# Fitting a nanobody to a TOBE domain-containing protein

The site on this bacterial TOBE domain-containing protein mixes hydrophobic side chains with acidic and basic ones, across strands, loops and a short helical stretch. A binder has to cover the greasy parts without stripping water from nearby charges and leaving them unpaired.

Target sequence: MNILKGEIENIKVSGSLSLVHINVLKTRISAIVIDTPKTEPFLKIGNNIDVVFKETEVIIGKGIHHNISMQNKFIGNILSIESRDLLSKLVVNTSVGKITSIITTNAVKQLELEIGTEVTAMVKTNEIMLSE

Starting nanobody sequence: DVQLVESGGGLVQPGGSLRLSCAASGFTFDDYIVGWFRQAPGKEREFIGAIVWVFGTTFYAVSVKGRFTISRDNSKNTLYLQMNSLRPEDTAVYYCAATLSLDIENEGNYIYWGQGTLVTVSS

A model of the two together, with the target as the first chain:
């Protein structure tokens, strides 16, 4: 699991869903959760929370500019690549901390990813989990 | 030729523990993500957790986090599920399955499935 420490900045409730904006080291993270402040009292502006997402849900784009609907983007440089036959584990150094991604080895080869390559780590809003 | 076989299911009291095993034959888990699913009577099959075999990275559903532990034995090509603090709602048929997809919670992406093993949690 990737775990980032942040502070809730805003909550927009719609039915049983909430769009939550979290500040992590001056970066806004967006999460859509199936919870509200009424169902989960820790969902409160100003609260410190963990922002959690799976390594397998982190998409890697080469470079810093991507015309894609992903809301959570973290620009950084690859610190390490551990490649096996089909899967590779990458660690990316970003302004929000180290982010680990698990992608196919074929993607690493096709994008020509190396240690030091500038990339954007991306995660969908609905793949973000929030916990106390 | 490819087969997943779960074992270790049975009857256990609430608060008890049980360890499930899943052995693979006809292939090795090396390049796969290997997961556990369960299906309670009258309910849809649900994701419990998974392991990225080659890295040992594990993931858990919220309903079992902190109570269930996934582990592996490479030498035996065997996946384990240690279930602690069992509750009546954990009663289900438990399946192991293997996928090459990084969308690990979607059962439709799993290409190899075991037959299932029944776990009953009852006093």
């Amino acid at each position: 699991m990737n775990i980032l420490k942040g502070e809730i900045e805003n909550i927009k409730v719609s039915g049983s869903l909430s769009l939550v904006h979290i500040n992590v080291l001056k970066t806004r993270i967006s999460a859509i959760v199936i919870d509200t402040p009424k169902t989960e009292p820790f969902l409160k502006i100003g609260n410190n929370i963990d922002v959690v997402f799976k390594e397998t849900e982190v998409i890697i784009g080469k470079g810093i500019h991507h015309n894609i609907s992903m809301q959570n983007k973290f620009i950084g440089n690859i610190l390490s690549i551990e490649s096996r036959d089909l899967l590779s584990k990458l660690v990316v150094n970003t302004s929000v901390g180290k982010i680990t991604s698990i992608i196919t080895t074929n993607a690493v080869k096709q994008l020509e990813l190396e240690i030091g390559t500038e990339v954007t780590a991306m995660v969908k809003t609905n793949e973000i989990m929030l916990s106390e | 030729d490819v087969q997943l076989v779960e074992s270790g299911g049975g009857l256990v009291q609430p608060g008890g523990s049980l360890r499930l095993s899943c052995a693979a034959s006809g292939f090795t888990f090396d390049d796969y993500i290997v997961g556990w699913f369960r299906q309670a009577p009258g309910k849809e099959r649900e994701f419990i957790g998974a392991i990225v075999w080659v890295f040992g990275t594990t993931f858990y559903a919220v309903s079992v986090k902190g109570r269930f532990t996934i582990s592996r034995d490479n030498s035996k090509n065997t996946l384990y599920l240690q279930m602690n603090s069992l509750r009546p709602e954990d009663t289900a048929v438990y399946y192991c399955a293997a996928t090459l997809s990084l969308d690990i919670e979607n059962e439709g992406n799993y290409i190899y499935w075991g037959q299932g093993t029944l776990v009953t949690v009852s006093s």

All structures and binding effects described here were computed, not measured. Residues are numbered sequentially along each chain, not by an antibody scheme.

## 1. Asp31 to Met

Relative to the running best, at this point the starting design, changing Asp31 to Met greatly weakened the predicted association. In CDR1, Asp31 lay against the target's Leu86, close to the like charge of its Asp85. Methionine kept the leucine contact and removed the apparent repulsion, so the contacts did not explain the loss.

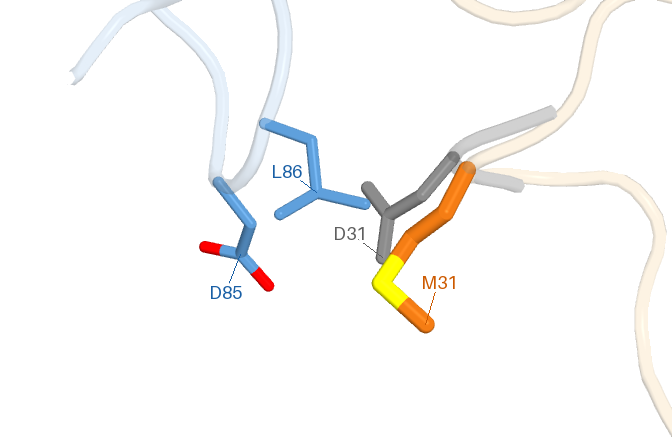
Asp31 to Met, with the old side chain in gray, the new one in orange and target residues Asp85 and Leu86 in blue. In every panel, a dashed line is a polar contact in that particular model; the text follows the consensus of the predictions, so the two can differ.

## 2. Ile104 to Trp

For the Ile104 to Trp variant, predicted affinity fell far below that of the running best. This CDR3 isoleucine had rested against the target's Lys54. With tryptophan, the model could not place the nanobody reliably, perhaps because the indole was too bulky for that spot.

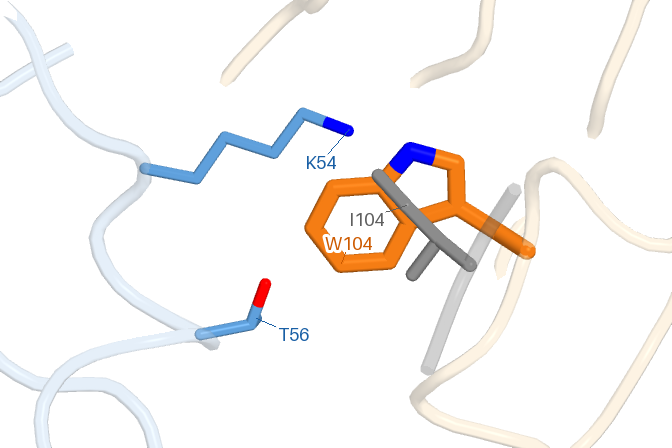
Ile104 to Trp, beside target residues Lys54 and Thr56.

## 3. Asp103 to Tyr

The modeled complex suggested that Asp103 to Tyr loosened binding compared with the running best. Asp103, in CDR3, sat near the target's similarly charged Glu57, which tyrosine only grazed. The ring apparently gained too little packing to replace whatever the aspartate offered in solvation or loop shape.

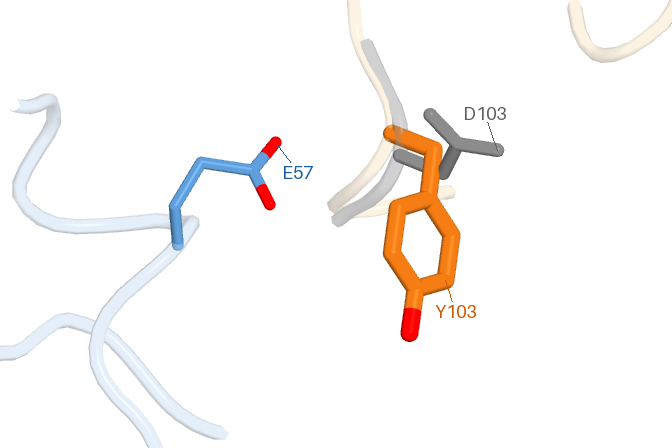
Asp103 to Tyr, beside target residue Glu57.

## 4. Leu102 to Trp

Against the running best, Leu102 to Trp sharply weakened the computed association. From CDR3, the leucine had nestled against the target's Thr56, Ile102 and Ile103. The variant had no dependable binding geometry, and a broad, rigid ring may simply not have fitted this largely aliphatic patch.

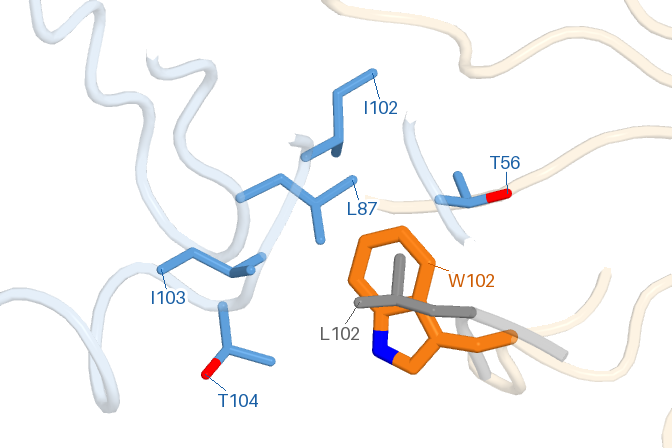
Leu102 to Trp, with target residues Thr56, Leu87, Ile102, Ile103 and Thr104.

## 5. Phe55 to Asn

With Phe55 changed to Asn, expected affinity dropped steeply from the running best. The CDR2 phenylalanine had lain among the target's Glu82, Arg84, Leu87, Ser88, Lys89 and Ile102, where even the charged residues offer hydrocarbon stems to a ring. Asparagine left the pose uncertain, probably because a small polar amide could not replace that packing.

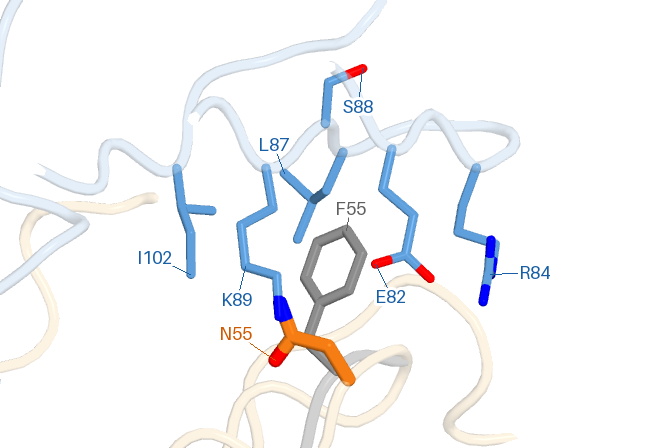
Phe55 to Asn, laid onto the earlier design's pose, with target residues Glu82, Arg84, Leu87, Ser88, Lys89 and Ile102.

## 6. Leu102 to Ser

Modeling indicated that Leu102 to Ser bound much more loosely than the running best. Leucine's contacts with the target's Thr56, Ile102 and Ile103 gave way to a poorly defined complex. Serine was presumably too short and polar to cover the isoleucines.

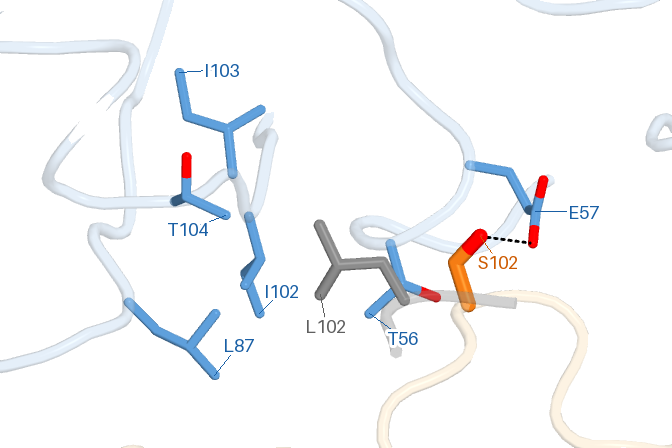
Leu102 to Ser, with target residues including Thr56, Ile102 and Ile103.

## 7. Val52 to Arg

Relative to the running best, Val52 to Arg severely weakened the predicted association. The CDR2 valine had touched the target's Ile102, whereas the variant could not be positioned with confidence. A long, charged side chain would plausibly be costly to bury against that hydrophobic residue.

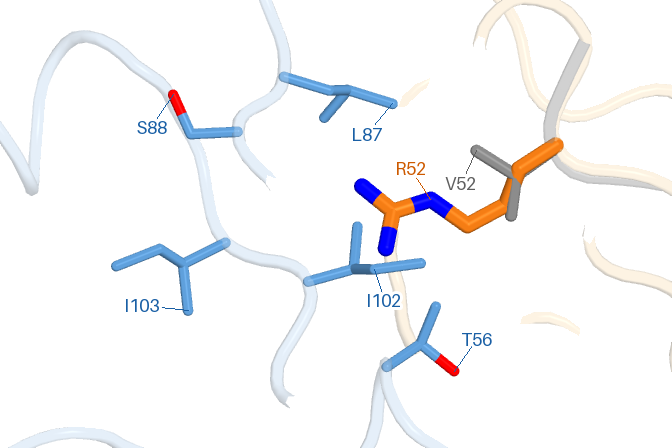
Val52 to Arg, superimposed on the earlier design's pose, with target residues including Leu87, Ile102 and Ile103.

## 8. Asn106 to Gly

For the Asn106 to Gly variant, computed affinity stayed about level with the running best. Neither residue at this CDR3 position made lasting contact with the target, which fitted the neutral result. The change was not kept.

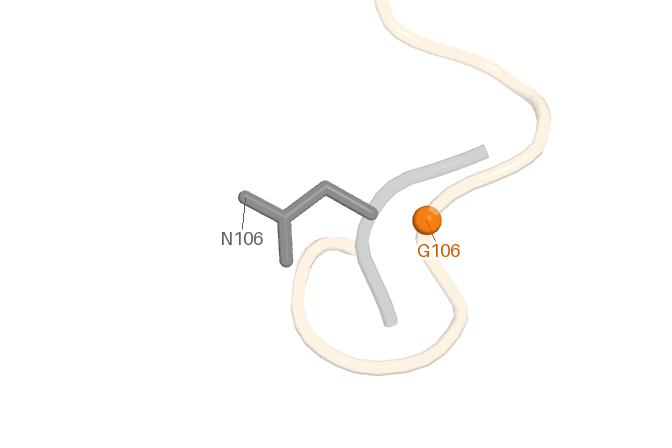
Asn106 to Gly, with no target residue near enough to draw.

## 9. Leu102 to Gly

The model suggested that Leu102 to Gly greatly loosened binding versus the running best. Glycine left no side chain to meet the target's Thr56, Ile102 and Ile103, and no reliable pose emerged. Together with tryptophan and serine, this pointed to a need for a medium-sized hydrophobic residue.

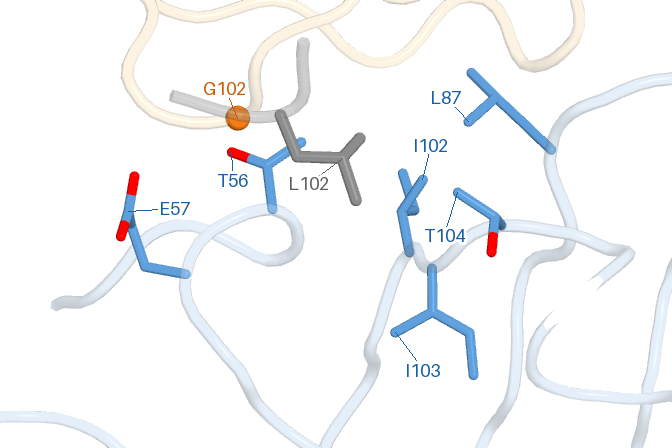
Leu102 to Gly, with target residues including Thr56, Ile102 and Ile103.

## 10. Glu105 to Tyr

Changing Glu105 to Tyr left the predicted association far weaker than in the running best. This CDR3 glutamate had lain along the target's Lys54 and formed a salt bridge with it. Tyrosine cannot supply that countercharge, a likely reason why the variant's placement became uncertain.

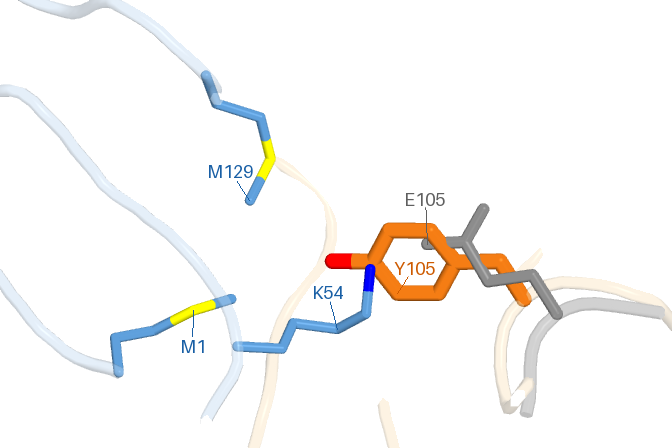
Glu105 to Tyr, with target residues Met1, Lys54 and Met129.

## 11. Phe29 to Leu

With Phe29 changed to Leu, expected affinity remained roughly that of the running best. Neither hydrophobic side chain engaged the target steadily from this CDR1 position. The starting design remained the running best.

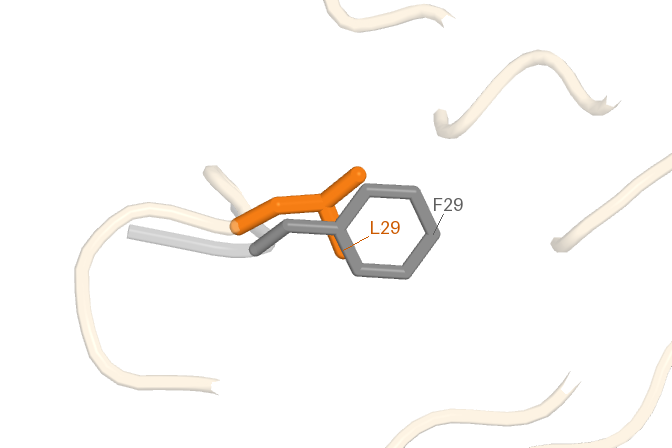
Phe29 to Leu, with no target residue close enough to show.

## 12. Asp31 to Leu

In the model, Asp31 to Leu bound far more loosely than the running best. Aspartate had sat by the target's Asp85 and Leu86, while leucine gave no trustworthy arrangement. As with methionine, a hydrophobic replacement fared badly, hinting that the position preferred a polar residue.

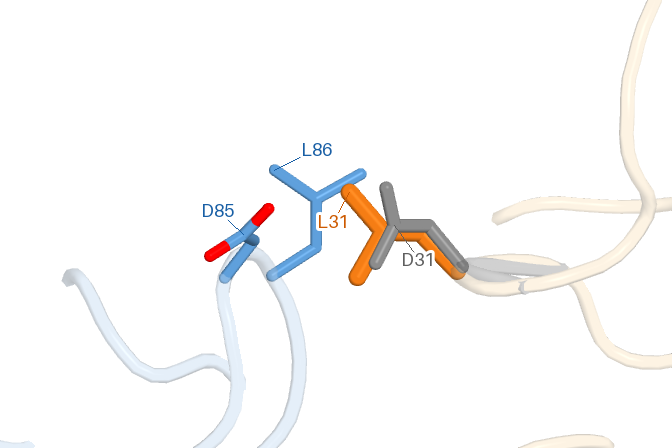
Asp31 to Leu, laid onto the earlier design's pose, with target residues Asp85 and Leu86.

## 13. Thr57 to Ile

Relative to the running best, Thr57 to Ile strengthened the predicted association. The CDR2 threonine had leaned on the target's Ile102. Isoleucine brushed that residue and also reached lightly to the target's Glu55 and Lys89, while the nanobody's Phe55 lost its contact with target Ile102.

Isoleucine keeps threonine's branched shape but replaces the hydroxyl with an ethyl group. That extra nonpolar reach may have helped, although such light contacts were thin evidence. The Ile57 design became the running best.

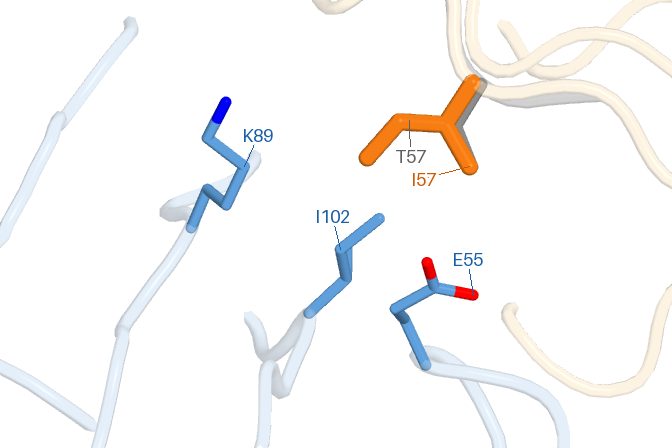
Thr57 to Ile, with target residues Glu55, Lys89 and Ile102.

## 14. Asp31 to Lys

For the Asp31 to Lys variant, predicted affinity fell relative to the new running best. Lysine preserved the contact with the target's Leu86 and replaced the like-charge pairing at target Asp85 with packing and a salt bridge. These attractive contacts did not account for the decline. Since methionine and leucine also lost ground, aspartate may have supported the conformation of CDR1 itself.

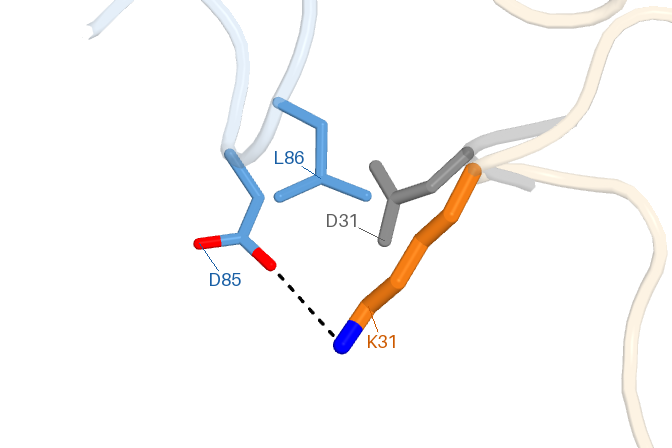
Asp31 to Lys, beside target residues Asp85 and Leu86.

## 15. Ile104 to Glu

The modeled complex suggested that Ile104 to Glu left binding about the same as in the running best. Packing against the target's Lys54 was exchanged for a salt bridge to it and a hydrogen bond to target Thr56. The cost of dehydrating a carboxylate may have offset those gains. Given the tryptophan result, the position seemed to tolerate charge better than bulk. Ile104 was retained.

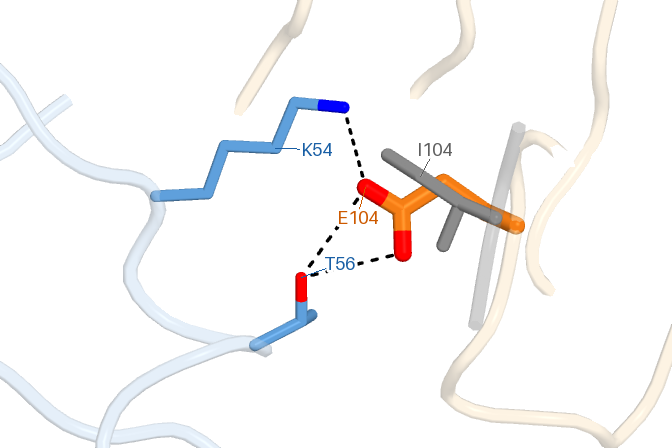
Ile104 to Glu, beside target residues Lys54 and Thr56.

## 16. Phe59 to Met

Compared with the running best, Phe59 to Met strengthened the computed association. At this CDR2 position, methionine met the same target residues as phenylalanine had: Met1, Lys54 and Thr56.

The differences lay elsewhere. The nanobody's Phe55 regained target Ile102, and its Ile57 settled against target Glu55 and Lys89. Meanwhile, its Val52 and Leu102 lost contact with target Ile102, and its Ile104 with target Lys54. A flexible side chain in place of a rigid ring may have let CDR2 seat more favorably. The change was kept.

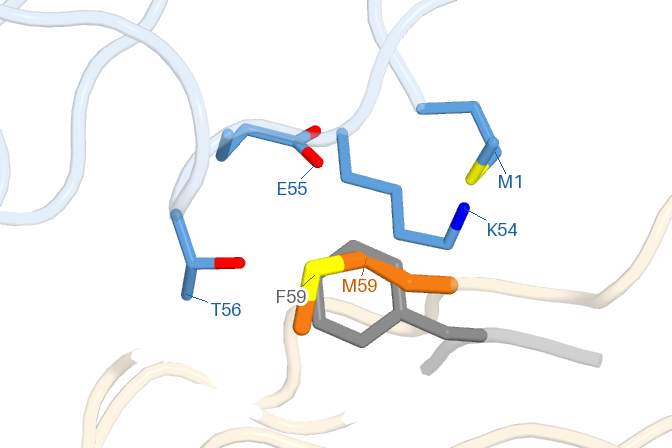
Phe59 to Met, with target residues Met1, Lys54, Glu55 and Thr56.

## The best design and what the target wants

The best design combined Thr57 to Ile with Phe59 to Met. It had a confidently modeled interface and was predicted to bind far better than the start.

Final sequence: DVQLVESGGGLVQPGGSLRLSCAASGFTFDDYIVGWFRQAPGKEREFIGAIVWVFGITMYAVSVKGRFTISRDNSKNTLYLQMNSLRPEDTAVYYCAATLSLDIENEGNYIYWGQGTLVTVSS

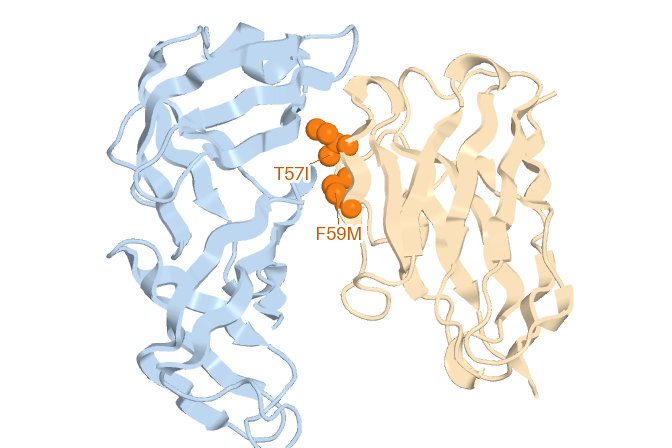
The final complex, with the target in pale blue, the nanobody in pale orange and the changed side chains, Ile57 and Met59, as orange spheres.

In this complex, the nanobody's Thr58 made a backbone-to-backbone hydrogen bond with the target's Met1. Its Ile33, Val54, Tyr60, Val62 and Lys65 touched the target's Leu87, Arg84, Met1, Met129 and Ser131, respectively, although no trial tested these positions.

The predictions favored an interface carried by CDR2 and CDR3. In CDR2, that meant an aromatic Phe55 among the target's Leu87, Ile102 and their charged neighbors, a compact Val52, a branched hydrophobic Ile57 and a flexible Met59. In CDR3, it meant a medium-sized aliphatic Leu102 against target Ile103 and an acidic Glu105 paired with target Lys54.

They also favored keeping the nanobody's Asp31 and Asp103, despite the like charges nearby at the start. They disfavored arginine at binder position 52, a small polar residue at 55, much larger or smaller residues at 102, tryptophan at 104 and tyrosine at 105. The predicted gains came from modest changes in nonpolar shape, whereas adding a salt bridge or removing an apparent repulsion brought none.